# Tuning a minibinder against a GIY-YIG domain protein

The target is a GIY-YIG domain-containing protein from candidate division Zixibacteria bacterium RBG-1.

Target sequence: MNNWTKWIPFPKPEEIRQIEAPKDFGVYQLRNTRTNEYVLFGIGGNLNERMKSLMPKPYGIGTRNNTEKREYVLANHKDIKYRITSTQNREEAKRIEENLKAQNNHIFNT

Starting minibinder: QLLLEFLKMKLEAELILGSNDIAEAEAFLKRLRAYYRQQYKQATRSGNEADIAMARDQFQLYFEYRRKLRQRRRAEQQ

Here is the predicted structure of the unmutated complex.
């Protein structure tokens, strides 16, 4: 909320493993700048590792439960920017995530 | 030949998504996504860069159609 980074270009699929994100608790948010739509958000105890999962194999480090999210990111990466905010703990990250979810304005609002 | 099938599916999608039957359009989009997922899996297993690029283009097209259908649903709810 208060210490969001600037909006940063999302890496190419081949470069996802070099994504710039801290290995800290926090929240991430994605936006499609071509369509002016908020795409998705999430939290993690290691934002760097969590965000590498946003691309499908062979590029990303695969996860369950977000296949269409990964397909979207793969298809639209050239137009995506992201921002992050580090938090002190998981509970702070959850509060920020719940505020984003309540706006009900993301393509993937879960 | 893959290009021809892609263009035929693109044309068919545009016709179905222009229809008044939202439920049919949703069912078609599910099938379209399943088809594109399989193409992506095959391309990544083979390592063929042209096929991988085609599969990425197919996903982008799918999401554009999904966006259009969502906009129609909102307009009908007004």
């Amino acid at each position: 909320m208060n210490n969001w980074t600037k909006w940063i270009p999302f890496p190419k699929p081949e470069e996802i493993r070099q994504i710039e994100a801290p290995k800290d608790f926090g929240v991430y948010q994605l936006r499609n700048t071509r369509t002016n739509e908020y795409v998705l958000f999430g939290i993690g105890g290691n934002l760097n590792e969590r965000m590498k999962s946003l691309m499908p194999k062979p590029y990303g480090i695969g996860t369950r439960n977000n296949t269409e999210k990964r397909e979207y990111v793969l298809a639209n990466h050239k137009d995506i920017k992201y921002r992050i905010t580090s938090t002190q703990n998981r509970e702070e990250a959850k509060r920020i995530e719940e505020n984003l979810k309540a706006q009900n304005n993301h393509i993937f609002n879960t | 030949q893959l290009l021809l099938e892609f263009l035929k599916m693109k044309l068919e999608a545009e016709l179905i998504l222009g229809s008044n039957d939202i439920a049919e359009a949703e069912a078609f989009l599910k099938r379209l996504r399943a088809y594109y997922r399989q193409q992506y899996k095959q391309a990544t297993r083979s390592g063929n860069e042209a096929d991988i690029a085609m599969a990425r283009d197919q996903f982008q097209l799918y999401f554009e159609y999904r966006r259009k259908l969502r906009q129609r649903r909102r307009a009908e709810q007004q």

All structures and outcomes described here come from model predictions, and none has been measured in an experiment.

## Round 1

Q: What does L17->V, in the binder's first helix, do to the starting design?

A: The variant ranks higher and becomes the parent, the design on which further mutations are made. Neither leucine nor the smaller valine keeps a steady contact with the target, so the interface does not explain the gain.

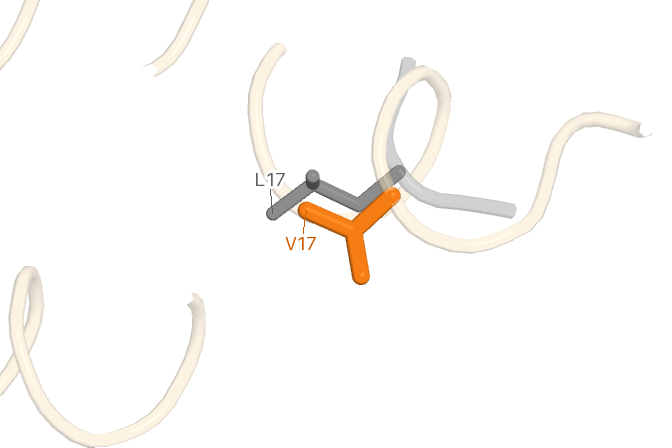
L17->V is shown with the old side chain gray and the new one orange; target residues, blue in other close-ups, are too distant to appear. These views use one predicted model apiece and draw its polar contacts as dashes; only those that persist from model to model count as bonds in the text.

## Round 2

Q: How does the binder fare with R33->E/R67->T, which replaces arginines in helices 2 and 3?

A: It scores far below the parent. Binder R33 ordinarily lies against target E68 and forms a salt bridge with E71, while binder R67 rests on target T35 and pairs with E37. The variant cannot be placed on the target with confidence. Putting a negative charge beside glutamates is a likely cause, though losing R67 may matter too.

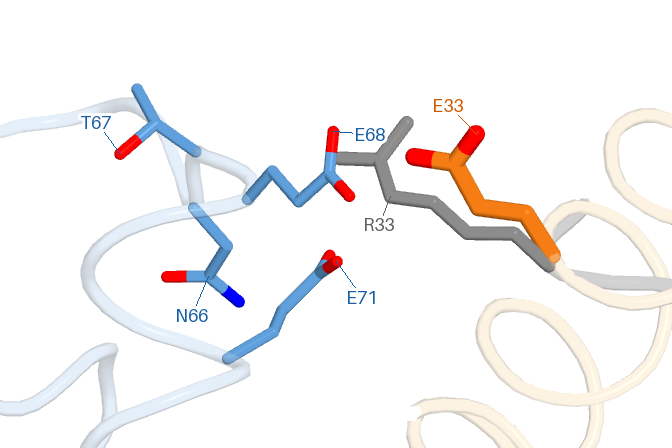
R33->E is overlaid on the parent's pose, near target N66, T67, E68 and E71.

## Round 3

Q: Can neutral, polar asparagine stand in for arginine in R37->N/R67->N?

A: The pair is predicted to impair binding severely and is dropped. In the parent, binder R37 forms a salt bridge with target E71 and hydrogen-bonds to the backbone of N66, and binder R67 pairs with target E37. No reliable pose emerges for the variant, probably because asparagine has neither the charge nor the reach for these partners.

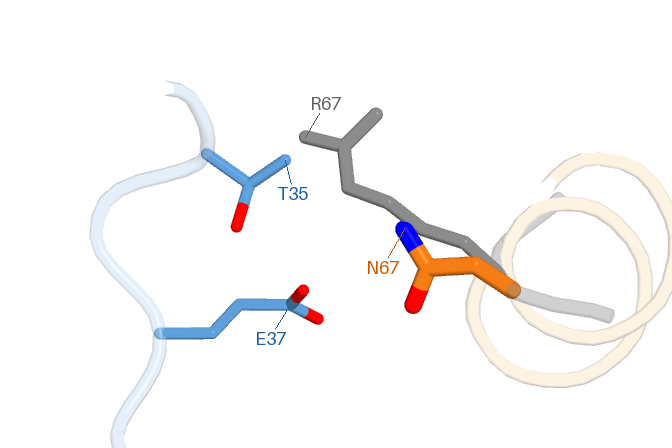
R67->N appears on the parent's pose beside target T35 and E37.

## Round 4

Q: What follows from T44->V/I52->M, in helices 2 and 3?

A: This design is expected to be a stronger binder, and both mutations are kept. Binder V44 sits against target P58 as threonine did, with a methyl replacing the hydroxyl. Binder M52 settles against target Y59, which isoleucine only grazed. Either change could improve the nonpolar fit to the rings of this target loop.

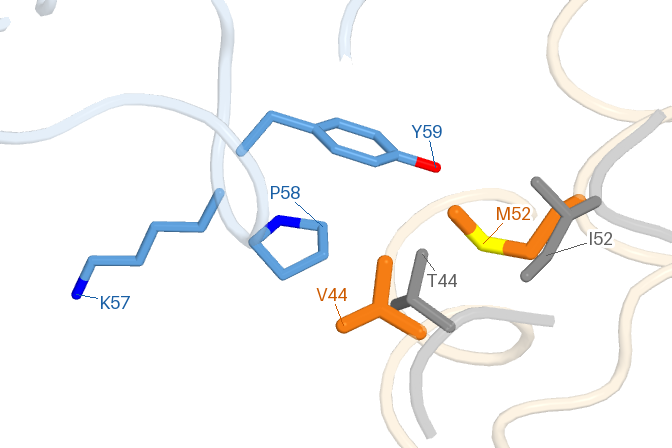
T44->V/I52->M is drawn with target K57, P58 and Y59.

## Round 5

Q: Where does F63->H/R70->Y, a pair within helix 3, place the design?

A: It ranks far lower, so the parent stays. Binder F63 lies across E68, E71 and Y72 of a target helix, and binder R70 pairs with target E37 while touching I107. The variant's placement is uncertain. Histidine is smaller and more polar than phenylalanine, and tyrosine lacks arginine's charge, so both sites may suffer.

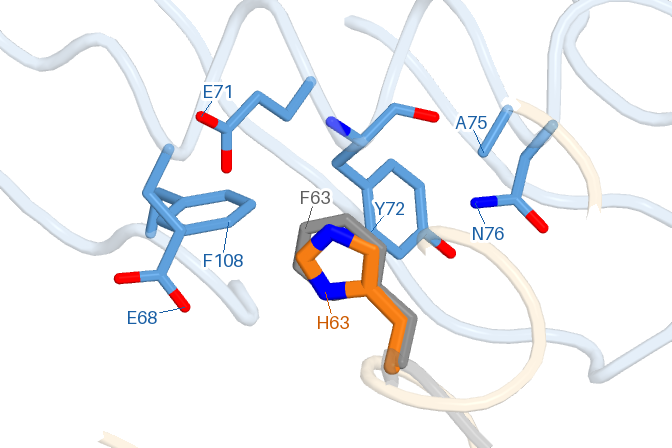
F63->H is shown among target E68, E71, Y72, A75, N76 and F108.

## Round 6

Q: R33->K/F63->L keeps a positive charge at one position and a hydrophobic side chain at the other. What happens?

A: Binding is predicted to weaken greatly, and neither mutation is kept. In this parent, binder R33 forms its salt bridge with target E68, which binder F63 also touches along with target E71 and Y72. The variant has no dependable pose. Shape may therefore count as well as chemical class, whether that of arginine's flat charged tip or phenylalanine's ring.

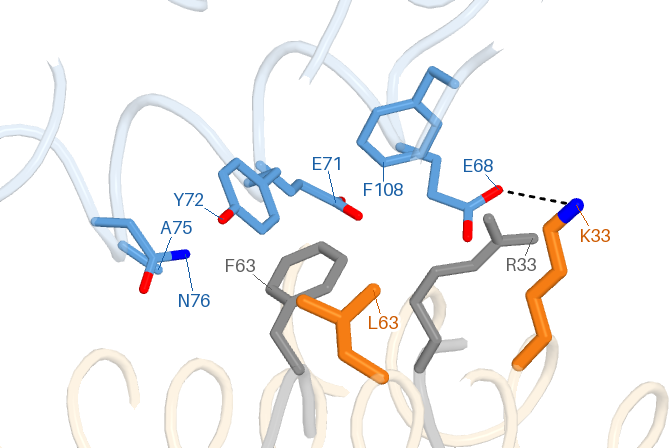
R33->K/F63->L is pictured with target residues including E68, E71 and Y72.

## Round 7

Q: What is the effect of N48->S/Q60->H, in a binder loop and helix 3?

A: The variant scores above the parent and replaces it. Binder position 48 has no lasting target contact before or after. Binder H60 brushes target A75 and N76, as glutamine did, and now also skims R34. Such faint contacts offer no clear explanation.

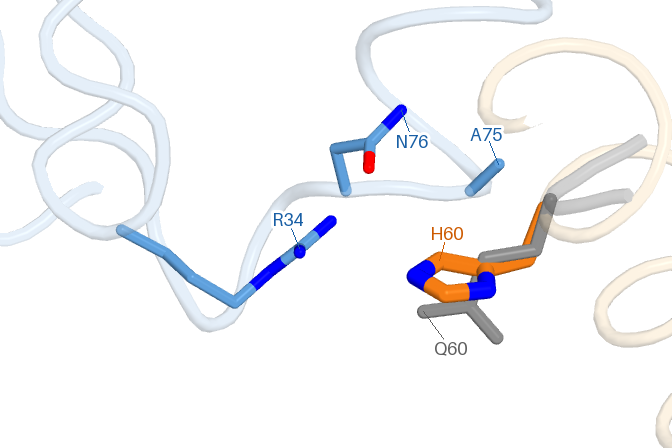
Q60->H is drawn beside target R34, A75 and N76.

## Round 8

Q: How does R56->V/F63->W, which shrinks one side chain and enlarges another, compare with the parent?

A: It ranks lower and is set aside. Binder V56 still touches target L74 but gives up arginine's salt bridge with E14, hydrogen bond to Y59 and contact with P13. Binder W63 keeps target E68 and Y72 while trading E71 for F108.

Elsewhere, binder R33 gains a salt bridge with target E68, binder M52 reaches target P58, and binder R70 leaves target I107. The larger ring may shift the fit, but its effect cannot be separated from the valine's.

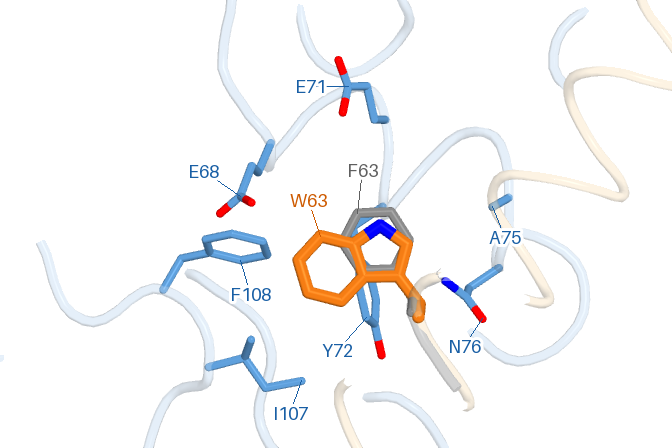
F63->W appears with target residues including E68, E71, Y72, I107 and F108.

## Round 9

Q: What comes of R33->S/R37->M/F63->L?

A: A much weaker binder is expected, and the parent is retained. Binder R33 and R37 both pair with target E71 in the parent, and binder F63 presses against that same glutamate. R33 also hydrogen-bonds to target T67. No convincing pose is found for the variant, plausibly because target E71 loses its charged partners and its aromatic neighbor together.

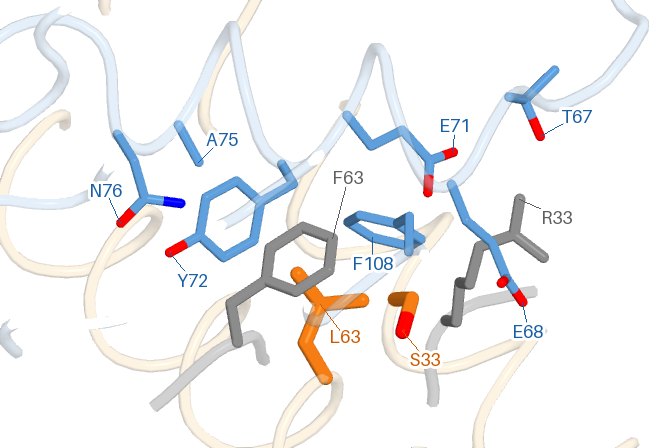
R33->S/F63->L is shown near target T67, E68, E71 and Y72.

## Round 10

Q: How does the design respond to Y40->F/F59->R/R67->L/R70->K?

A: It falls far below the parent in rank, and the set is discarded. Binder Y40 normally rests on target P56 and L74 and hydrogen-bonds to the backbone of K57. Binder F59 covers target E71 and L74, while binder R67 and R70 meet target E37.

The variant cannot be positioned reliably. Losing the tyrosine hydroxyl, bringing a charge against target L74 and altering the partners of target E37 are all possible causes.

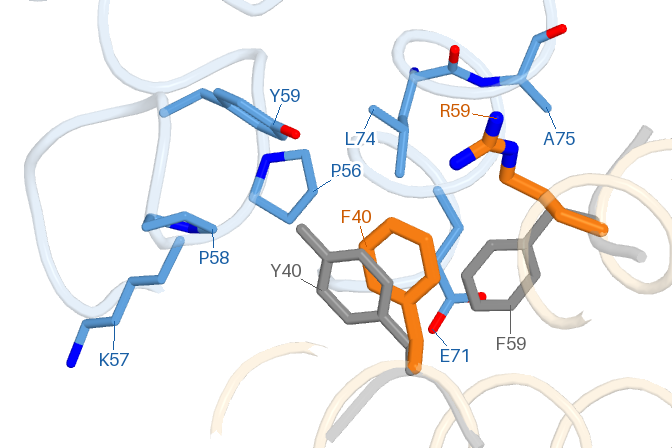
Y40->F/F59->R is superimposed on the parent's pose, with target residues including P56, K57, E71 and L74.

## Round 11

Q: What does K41->E/R45->G, which makes helix 2 less positive, do to the ranking?

A: It leaves the ranking about level, and the parent stays. Neither binder position steadily contacts the target, before or after. Binder R37 does lose its salt bridge with target E71, without evident cost. Charge seems to matter less at these positions than at those facing the target.

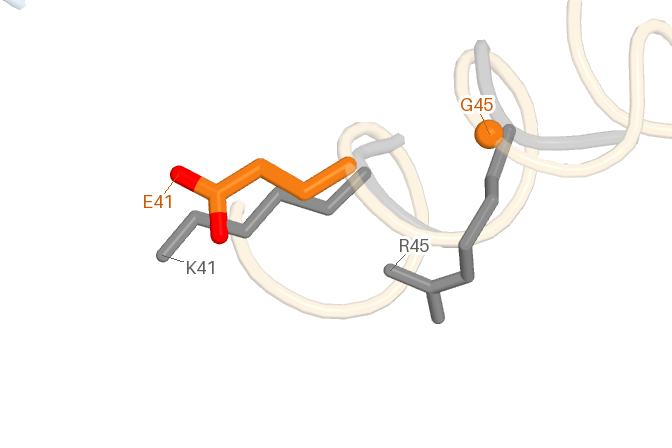
K41->E/R45->G is shown with no target residue near enough to draw.

## Round 12

Q: Where does Q1->S/S19->N/R66->K land?

A: It ranks higher, and all three mutations carry forward. Binder positions 1 and 19 remain without stable target contacts. Binder R66 pairs with target E68 in the starting design but has no steady partner in the parent, and K66 restores that salt bridge. This is an appealing explanation, although the lysine is not tested alone.

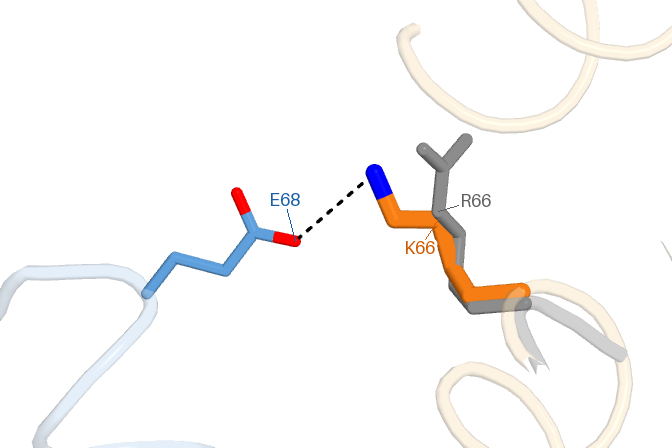
R66->K is drawn with target E68.

## Round 13

Q: What happens when R37->D/K66->E turns two basic residues acidic?

A: The change is predicted to weaken binding sharply and is not adopted. In the parent, binder R37 engages target E71 and the backbone of N66, and binder K66 pairs with target E68. The variant yields no trustworthy pose, consistent with repulsion between the new carboxylates and the target's glutamates.

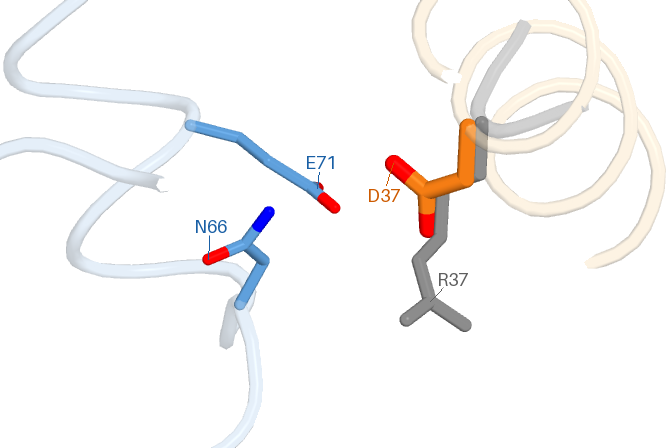
R37->D is laid over the parent's pose beside target N66 and E71.

## Round 14

Q: Y40->F/R56->F/Y62->F/F63->Y redistributes the binder's rings and hydroxyls. How does it score?

A: It scores far below the parent, which remains in place. Binder F40 keeps target L74 but loses P56 and K57, including the backbone hydrogen bond. Binder F62 loses the hydrogen bond to target E68. Binder F56 lies against target P13, Y59 and L74 without arginine's polar links, and binder F59 slips off target L74.

Binder Y63 gains hydrogen bonds to target E71 and the backbone of E68, apparently without making up the difference. The missing hydroxyls at binder positions 40 and 62 are reasonable suspects, though neither is isolated.

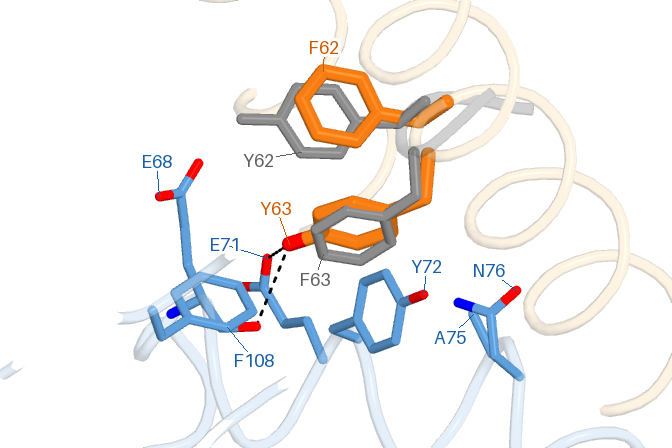
Y62->F/F63->Y is pictured with target residues including E68, E71 and Y72.

## Round 15

Q: What is the result of adding arginines with V44->R/E64->R?

A: The variant is expected to be a far weaker binder and is dropped. In the parent, binder V44 touches target P58, and binder E64 forms a salt bridge with target R34. After the mutations, the pose is unresolved. Binder R64 would face a like charge and R44 may fit poorly against the proline, suggesting that positive charge suits only parts of this surface.

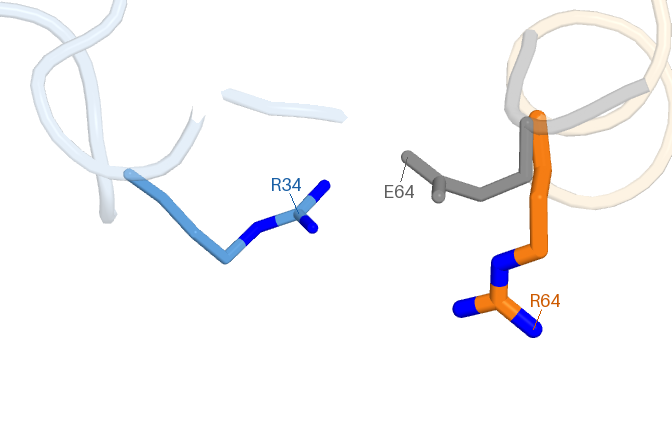
E64->R is placed on the parent's pose next to target R34.

## Round 16

Q: How does G18->A/R45->G/R56->I/Y65->L, spread over three helices, turn out?

A: It is predicted to improve binding and becomes the parent. Binder positions 18, 45 and 65 make no persistent target contact in either design. Binder I56 keeps target L74 but gives up P13, the E14 salt bridge and the Y59 hydrogen bond. Binder F59 also loses touch with target L74.

These losses do not explain the gain, but they show that the polar contacts of binder R56 are dispensable in this setting. That hints that tryptophan was the greater burden in round 8.

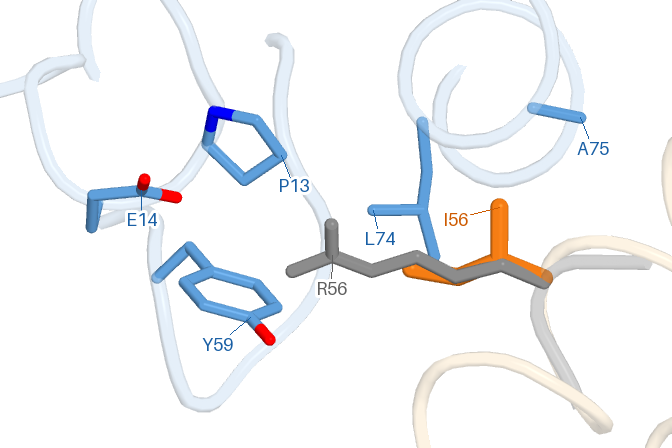
R56->I is shown with target P13, E14, Y59, L74 and A75.

## Round 17

Q: What do the smaller side chains of Y40->G/I56->V/R70->L bring?

A: The design ranks far lower, leaving the parent unchanged. Binder V56 still meets target L74. Binder G40, however, loses tyrosine's hold on target P56, K57 and L74, and binder L70 loses arginine's contacts with target E37 and I107. The changes at binder positions 40 and 70 are thus the likelier causes.

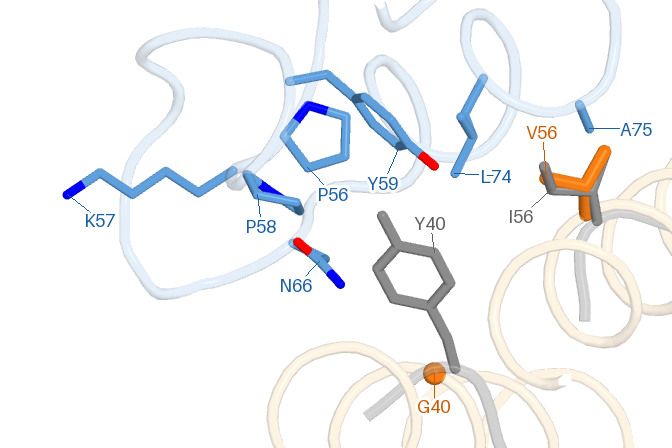
Y40->G/I56->V appears with target residues including P56, K57, P58 and L74.

## The final design and what the target wants

The best design comes from round 16 and ranks far above the start, with a confidently predicted interface. It carries Q1->S/L17->V/G18->A/S19->N/T44->V/R45->G/N48->S/I52->M/R56->I/Q60->H/Y65->L/R66->K.

Final sequence: SLLLEFLKMKLEAELIVANNDIAEAEAFLKRLRAYYRQQYKQAVGSGSEADMAMAIDQFHLYFELKRKLRQRRRAEQQ

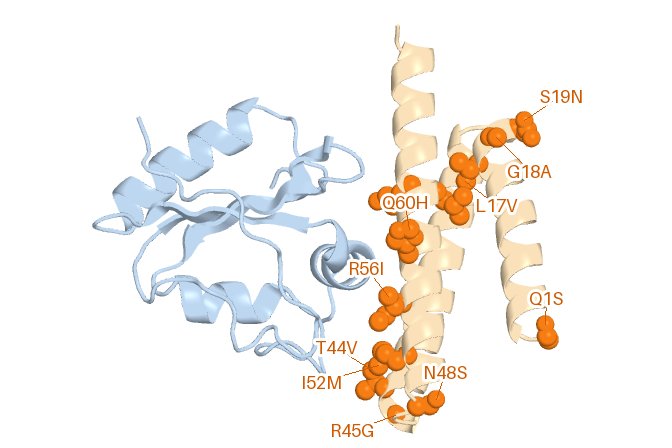
The whole final complex has the target in pale blue, the binder in pale orange and the side chains that differ from the start as orange spheres.

The predictions favor a binder whose helices 2 and 3 match the target's charges locally. That means arginines at binder positions 33 and 37 and lysine at 66 facing target E68 and E71, arginines at 67 and 70 near target E37, and glutamate at 64 opposite target R34.

They also favor particular rings. Binder F63 lies across target E68, E71 and Y72, with binder F59 also on E71. Binder Y40 and Y62 offer hydroxyls to the target's K57 backbone and E68, respectively. Modest nonpolar side chains suit binder position 44, against target P58, and position 56, against target L74, while binder H60 rests on target A75.

The modelled results argue against reversing or stripping away the charges facing target R34, E37, E68 and E71, replacing binder F63, or removing the hydroxyls of binder Y40 and Y62. Each warning rests on combined mutations, so individual costs remain uncertain. The favored designs preserve this central chemistry and vary mainly at its edges or away from the target.